Nanobody designs against a cartilaginous fish C-C motif chemokine

The starting design was a 125-residue nanobody, modelled with its CDR3 loop lying along a C-C motif chemokine from Chondrichthyes. All structures and binding effects here are computational estimates that would need confirming by experiment.

Target: MSALRKLVVTLLFSMLMLNMLDDSAFALDCCLRYSNKRLPFRLISGYVQQQSNEICDIDAIVFYTVGDQAICANPDSRWVKVALKLMSKKLEEMSLD

Starting design: EVQLVESGGGLVQPGGSLRLSCAASGVTYDDNMMGWFRQAPGKGREFVATHLEIGGRDRTNYADSVKGRFTISRDNAGNSVYLQMNSLRAEDTAVYYCLFAYASYEYGYLFASYWGQGTQVTVSS

Predicted starting complex, target first:
Amino acid sequence: MSALRKLVVTLLFSMLMLNMLDDSAFALDCCLRYSNKRLPFRLISGYVQQQSNEICDIDAIVFYTVGDQAICANPDSRWVKVALKLMSKKLEEMSLD
Amino acid sequence: EVQLVESGGGLVQPGGSLRLSCAASGVTYDDNMMGWFRQAPGKGREFVATHLEIGGRDRTNYADSVKGRFTISRDNAGNSVYLQMNSLRAEDTAVYYCLFAYASYEYGYLFASYWGQGTQVTVSS
Repeated sequence: MSALRKLVVTLLFSMLMLNMLDDSAFALDCCLRYSNKRLPFRLISGYVQQQSNEICDIDAIVFYTVGDQAICANPDSRWVKVALKLMSKKLEEMSLD
Repeated sequence: EVQLVESGGGLVQPGGSLRLSCAASGVTYDDNMMGWFRQAPGKGREFVATHLEIGGRDRTNYADSVKGRFTISRDNAGNSVYLQMNSLRAEDTAVYYCLFAYASYEYGYLFASYWGQGTQVTVSS
């Protein structure tokens, strides 16, 4: 079964995945406001940075917890800056292992 | 499992009006956002208007290009959203998509978004 058939299947899968991101799986998972909660560093499993857009019009750090919840945090707050510094160190240590 | 049914699109002359409707079924939480995006030929999907119901309050937001001409509203049950489009222009020609997303007041984010299949609006002289 030829490389052309594999290429066509790969291209169709990629187009399907892009359509799902655009039409049904488009992520509106974004921060509308900052949570009042502070997270203990141990509970943070990861993060992404959100830039302001027309739907979610604030800049935010989205922290993900080990319990699969997302917490919206102010990038300018001290606890967030400390948490990001600690996450950077933790990720560096994991990649050296 | 939210399902969205859109209606109200059509052909209209510049300066005319149309009213879009979107009915949501399967809604299980009061805190949610409904709204409208549009996609013109050869362009990406563009924000038009949203109505956010969160924490017992509501908030609307509009793209600058439609402020003063378009009005978003919701029925009392909160499961239908409407877009009143006045003073229509050729540049408003697009497929209009209904949006629904759940909102978390406690954690500050939107999640679990759903889209309608779209309704065509054509503004032509």

Numbering runs sequentially along each chain, not by an antibody scheme. The binder's CDR3 residues 105 to 110 made backbone hydrogen bonds to the target's C30, L32, R33, S35 and C72, and its E106 formed a salt bridge with target K37. Nearby, binder L52 lay against target L32, M33 and F37 against target I55, and W115 against target F26. This was the first working design.

With Y to R at position 109, in CDR3, the binder's affinity was predicted to hold about steady. The tyrosine had rested on target A70. Arginine kept that contact, reached target C72 and formed a salt bridge with target D29. The cost of stripping water from the charges may have offset the gain. The change was not kept.

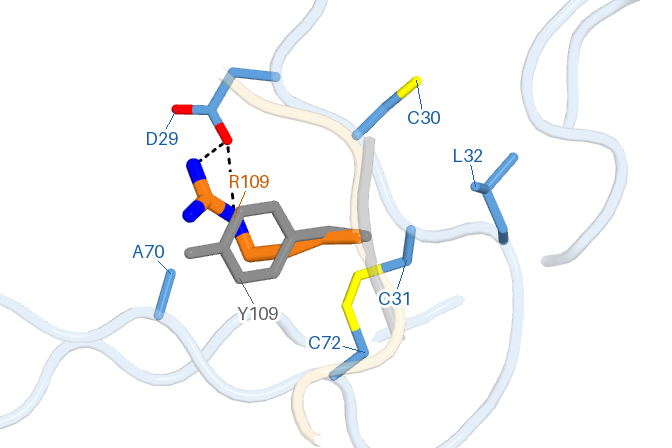
Y to R at position 109 near target D29, A70 and C72, with the old side chain gray, the new one orange and target residues blue. Each close-up shows one of several predicted models, with close polar atoms joined by dashes; the text follows the consensus of the predictions, so the two can differ.

The next change was L to W at position 110, and the predicted hold on the target was looser. Leucine had packed against target L32 while its backbone bonded to target C30. With tryptophan, no reliable binding arrangement emerged, perhaps because the double ring was too bulky there.

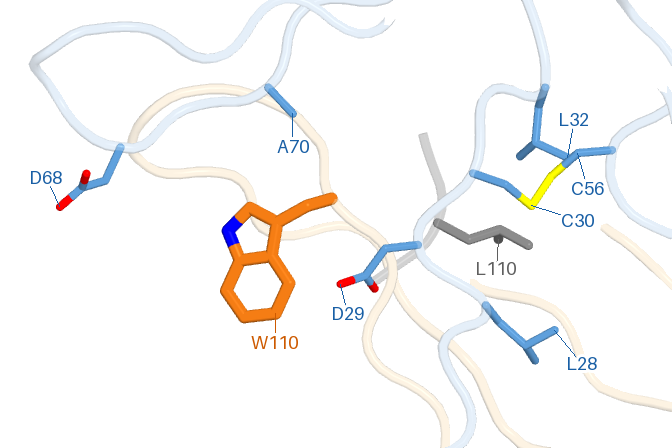
L to W at position 110, overlaid on the earlier pose, near target L28, C30 and L32.

Combining Y to F at position 107, L to W at position 110 and S to M at position 113 weakened the modelled interaction. The binder's placement became uncertain. Phenylalanine lacked the hydroxyl available to Y107 for bonding to target Q69, while S113 had only grazed target F26 and L28. The tryptophan, already unfavorable alone, could have been enough to explain the result.

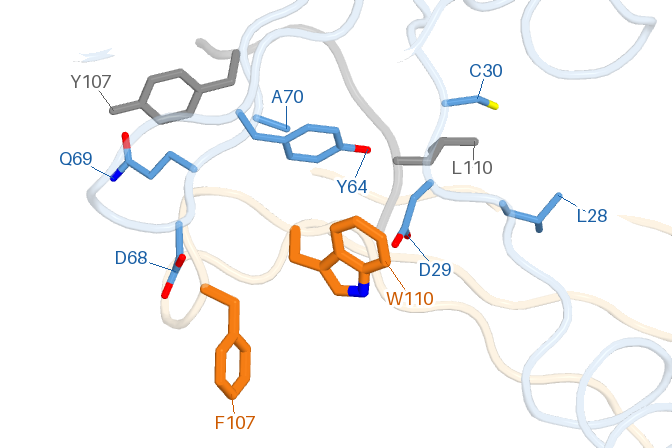
Y to F at position 107 and L to W at position 110, overlaid on the earlier pose, near target L28, C30 and Q69.

L to M at position 110 gave a binder predicted to be on par with the working design. Flexible methionine kept the backbone bond to target C30 and lay against both L28 and L32. Binder M33, I54 and R59 gained contacts with target L32, but Y107 lost its packing on target K37. The starting design stayed in place.

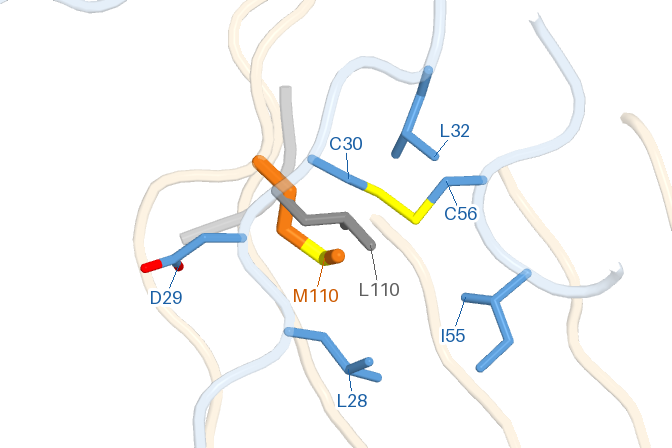
L to M at position 110 near target L28, C30 and L32.

When the binder carried M to L at position 33, A to L at position 103 and Y to F at position 109, its predicted affinity rose. In CDR1, L33 only brushed target I55, where methionine had packed. L103 settled against target L32, which alanine had hardly reached. F109 spread beyond target A70 to D29, C30, C31, V62 and C72, suggesting that a ring without a hydroxyl suited this largely nonpolar patch. No change could be credited alone, and all three entered the working design.

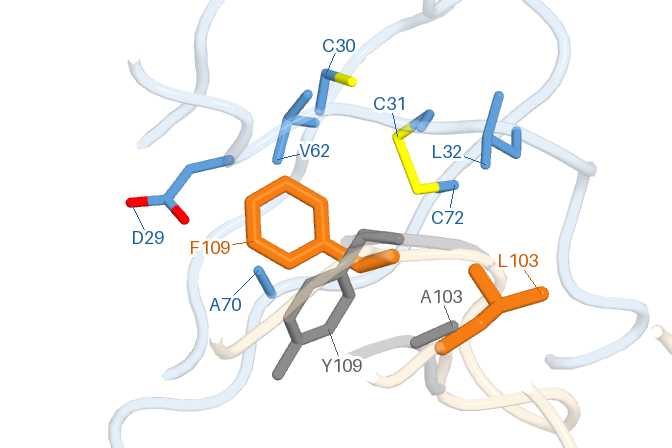
Y to F at position 109 and A to L at position 103 near target C30, C31, L32, V62 and A70.

For F to Q at position 109, the computed hold was far looser. No dependable pose remained. A small polar amide probably could not replace the ring's broad cover over the target's cysteines, V62 and A70.

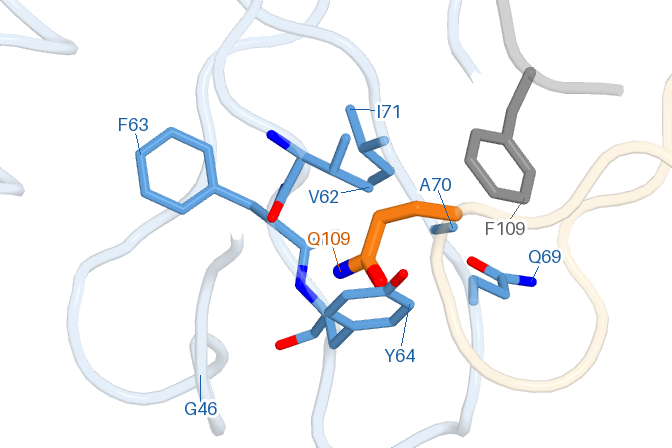
F to Q at position 109, overlaid on the earlier pose, near target V62, Y64 and A70.

Together, G to W at position 108, F to W at position 109 and L to F at position 110 greatly weakened the predicted interaction. The model found no convincing fit. G108 had bonded to the backbone of target L32 and R33, and L110 to that of C30. Enlarging three consecutive side chains plausibly crowded this close pairing.

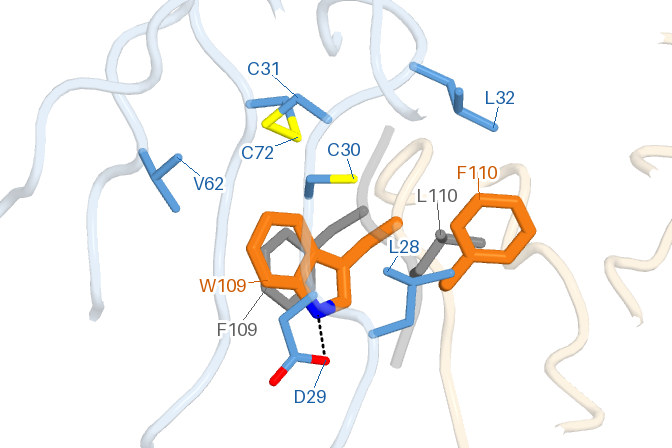
F to W at position 109 and L to F at position 110 near target L28, C30, L32 and V62.

L to A at position 52, Y to E at position 105 and L to I at position 110 made what was likely a far poorer binder. Its position on the target was unresolved. L52, in CDR2, and L110 had both packed on target L32, and Y105 on target R33. Shortening L52 may have uncovered a hydrophobic contact, but the changes were not separated.

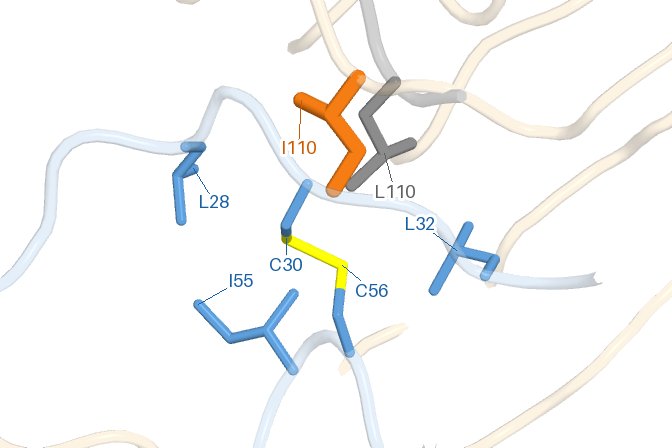
L to I at position 110 near target L28, C30 and L32.

With S to R at position 113, affinity was expected to fall. Serine had only skimmed target L28. Arginine hydrogen-bonded to the backbone of target A27, but binder L110 came off target L28 and W115 off target F26. The new polar bond apparently did not repay the lost packing.

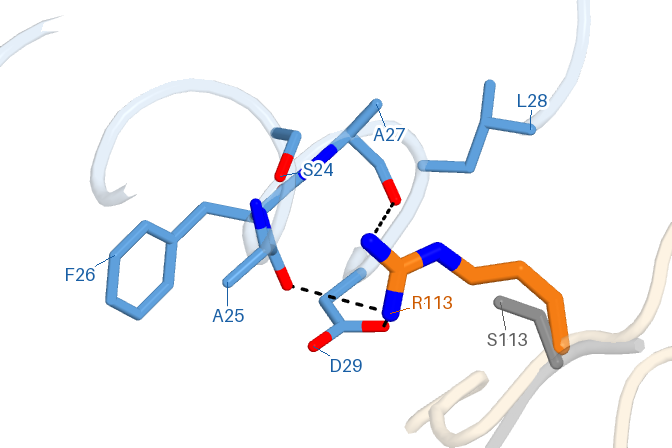
S to R at position 113 near target F26, A27 and L28.

Another design changed S to F at position 113, and its modelled hold was looser. The ring packed on target L28, but the binder shifted and F109 lost target D29, C30 and C31. Both large replacements at 113 thus seemed to win a local contact at the expense of better ones.

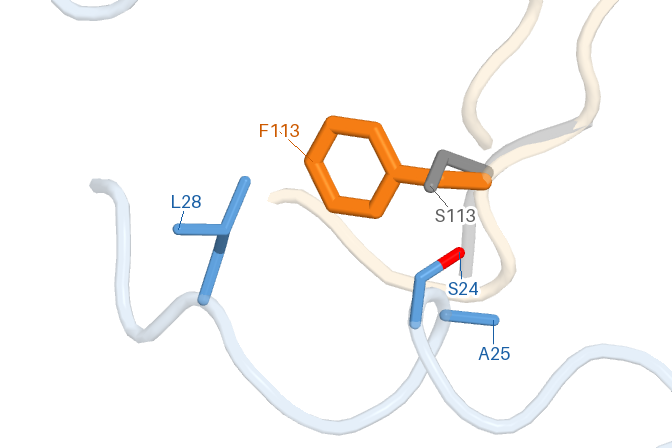
S to F at position 113 near target S24, A25 and L28, with the old binder overlaid on the new pose.

The combination of L to A at position 103, E to D at position 106 and F to Y at position 109 sharply weakened the computed interaction. No trustworthy pose was found. Two changes restored starting residues, presumably giving up packing on target L32 and the cysteine patch. Aspartate kept the charge of E106 but may have been too short to pair well with target K37.

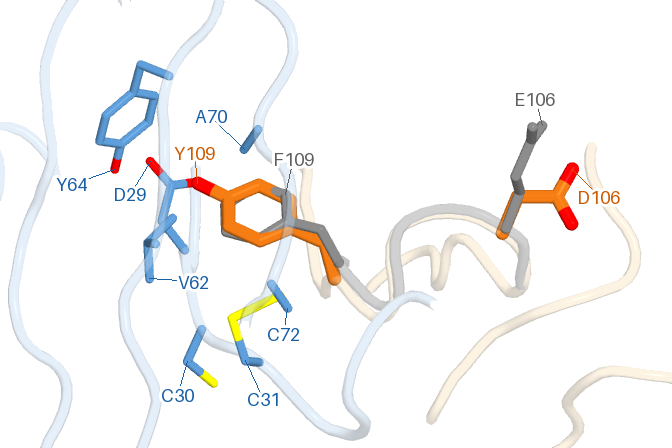
F to Y at position 109 and E to D at position 106, with target C30, C31, V62 and A70.

L to I at position 103, E to K at position 106, G to S at position 108 and L to I at position 110 yielded a likely poorer binder. Both isoleucines still packed on target L32. K106 lost the contacts with target S35 and K37, as might be expected of a lysine facing another lysine. S108 kept its backbone bond to target L32, but both it and Y105 lost their backbone bonds to target R33.

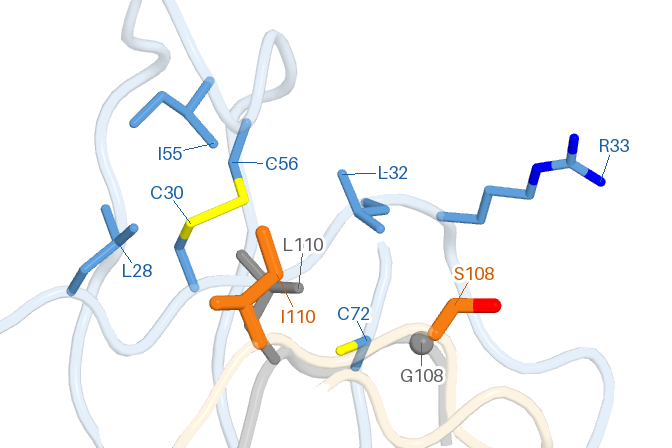
L to I at position 110 and G to S at position 108 near target L28, C30, L32 and R33.

Given E to Q at position 106 alone, the binder's predicted affinity fell steeply. The pose became unreliable. Glutamine has nearly the shape of glutamate without its charge, which pointed to the salt bridge with target K37 as important. The contacts did not explain why the preceding design, with lysine here, had fared less badly.

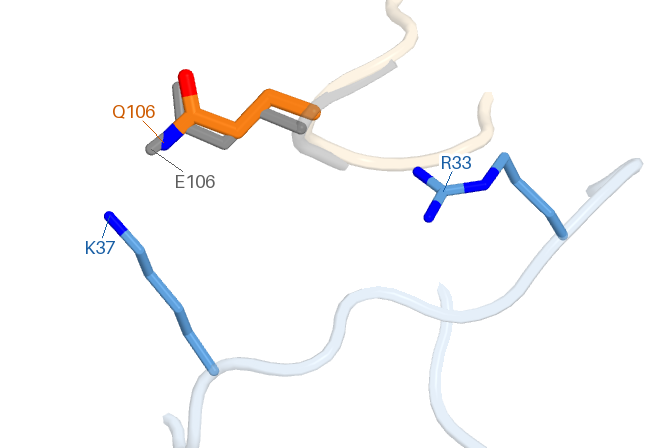
E to Q at position 106 near target R33 and K37.

After R to L at position 59, in CDR2, the predicted hold was much looser. In the working design, this arginine had bonded to the backbone of target L32 and formed a salt bridge with target D57. A leucine side chain could do neither, which probably explains why no clear pose emerged.

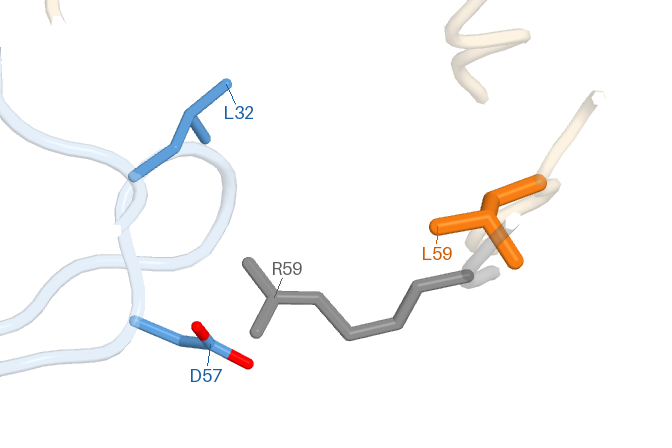
R to L at position 59 near target L32 and D57.

R to M at position 59, L to I at position 103, Y to S at position 107 and G to Q at position 108 together weakened the modelled interaction. The binder shifted, and M59 made no lasting contact. I103 stayed on target L32, but S107 lost the tyrosine's packing on target K37, Q69 and I71 and its backbone bond to C72. Like serine before it, Q108 kept the backbone bond to target L32 and lost the one to R33.

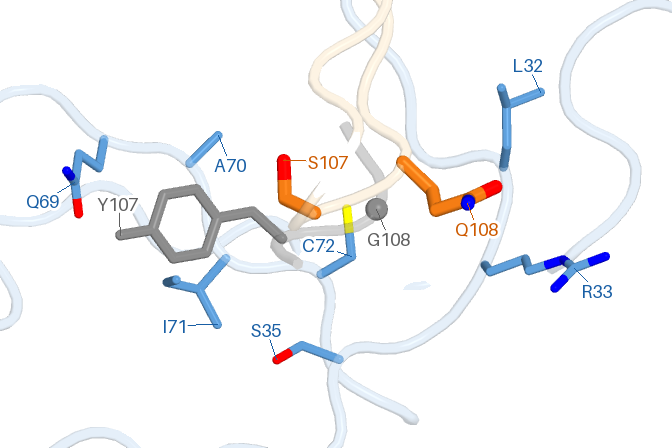
Y to S at position 107 and G to Q at position 108 near target L32, R33, Q69, I71 and C72.

G to D at position 55, in CDR2, produced a likely better binder than the working design. Neither residue touched the target consistently, but binder L33 gained packing on target L32 and Y105 a hydrogen bond to target R33. The effect may have been indirect, through loop shape or longer-range attraction to that arginine. The change was carried forward.

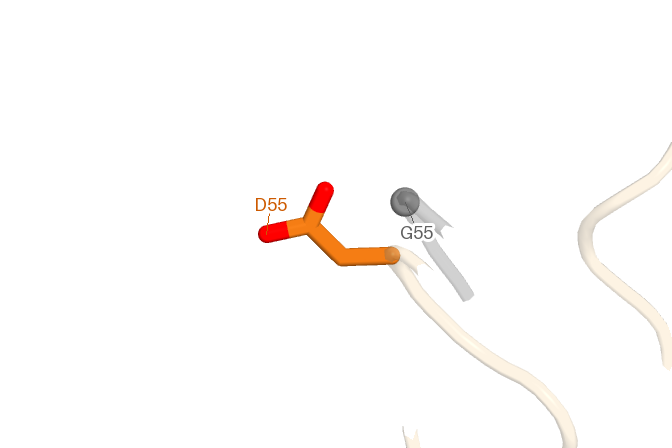
G to D at position 55, with no target residue close enough to draw.

With Y to E at position 102, L to V at position 103, L to V at position 110 and F to T at position 111, predicted affinity rose. Positions 102 and 111 had no steady target contact before or after. V103 packed on target R33 as well as L32, and V110 kept target L28, L32 and the backbone bond to C30. Binder D31 and D55 gained salt bridges to target R33, while Y105 lost its hydrogen bond there and L99 left target L28. The smaller side chains may have let the loops close around R33. All four changes joined the working design as a set.

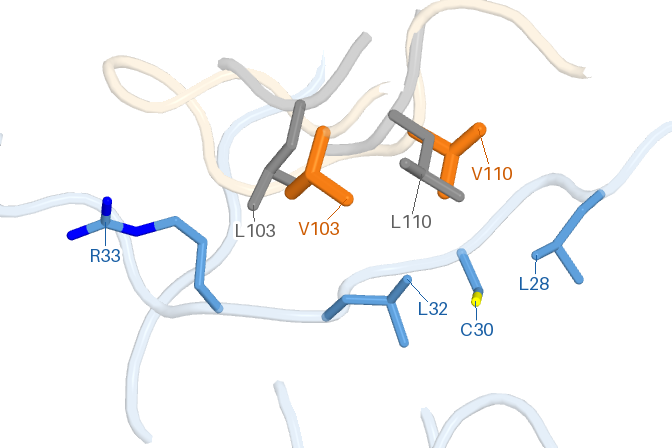
L to V at positions 110 and 103 near target L28, C30, L32 and R33.

For Y to F at position 29, E to S at position 53 and Y to E at position 105, the computed hold was neither tighter nor looser. Positions 29 and 53 stayed out of steady contact. E105 only grazed target R33, where tyrosine had packed, and binder R45 lost its bond to the backbone of target D23. The ring at 105 seemed dispensable in this setting, but the changes were not kept.

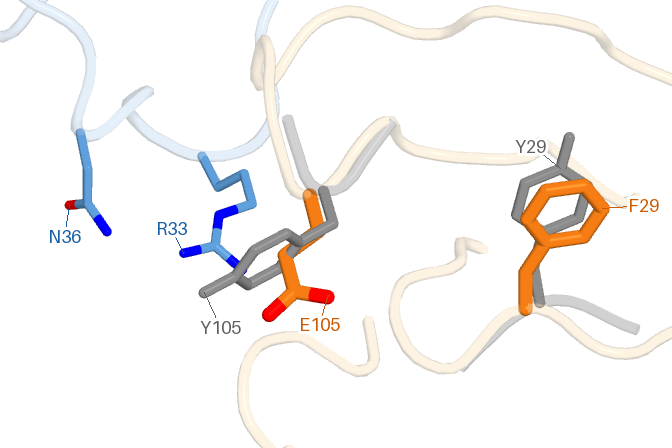
Y to E at position 105 and Y to F at position 29, with target R33 and N36.

On its own, E to S at position 53 left the predicted interaction essentially unchanged. Neither side chain engaged the target. Binder R45 again lost its bond to target D23, suggesting that this contact mattered little. The working design was retained.

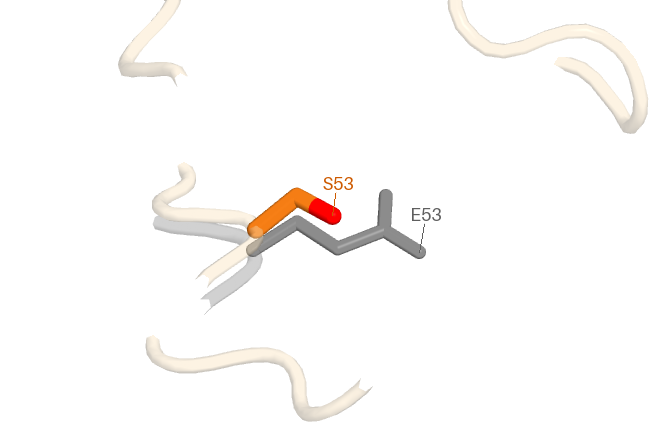
E to S at position 53, with no target residue near enough to draw.

The best design overall differed from the start by L33, D55, E102, V103, F109, V110 and T111. It was predicted to bind far better, with a confidently modelled interface.

Final design: EVQLVESGGGLVQPGGSLRLSCAASGVTYDDNLMGWFRQAPGKGREFVATHLEIDGRDRTNYADSVKGRFTISRDNAGNSVYLQMNSLRAEDTAVYYCLFAEVSYEYGFVTASYWGQGTQVTVSS

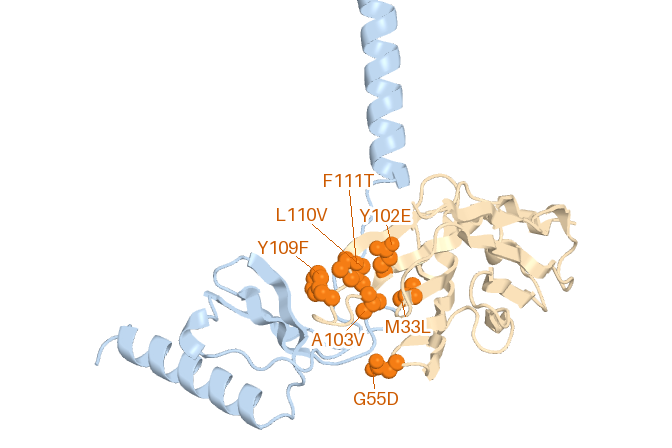
The final complex, with the target pale blue, the binder pale orange and side chains that differ from the start as orange spheres.

The predictions favored a binder whose CDR3 backbone paired closely with the target's C30 to S35 stretch and C72. Within that loop, they favored tyrosine at 107 against target Q69 and I71, glycine at 108, and phenylalanine at 109 over the cysteines, V62 and A70. Modest aliphatic side chains at binder positions 33, 52, 103 and 110 surrounded target L32. The favored charges were binder E106 facing target K37, R59 facing target D57, and D31 and D55 around target R33.

The predictions argued against removing the charge at 106 or 59, placing glutamine at 109 or tryptophan at 110, and replacing the small serine at 113 with a large residue. Every design that replaced G108 also fared worse, though always with other changes present. Added contacts did not help when they displaced the packing along the target's F26 to L32 stretch.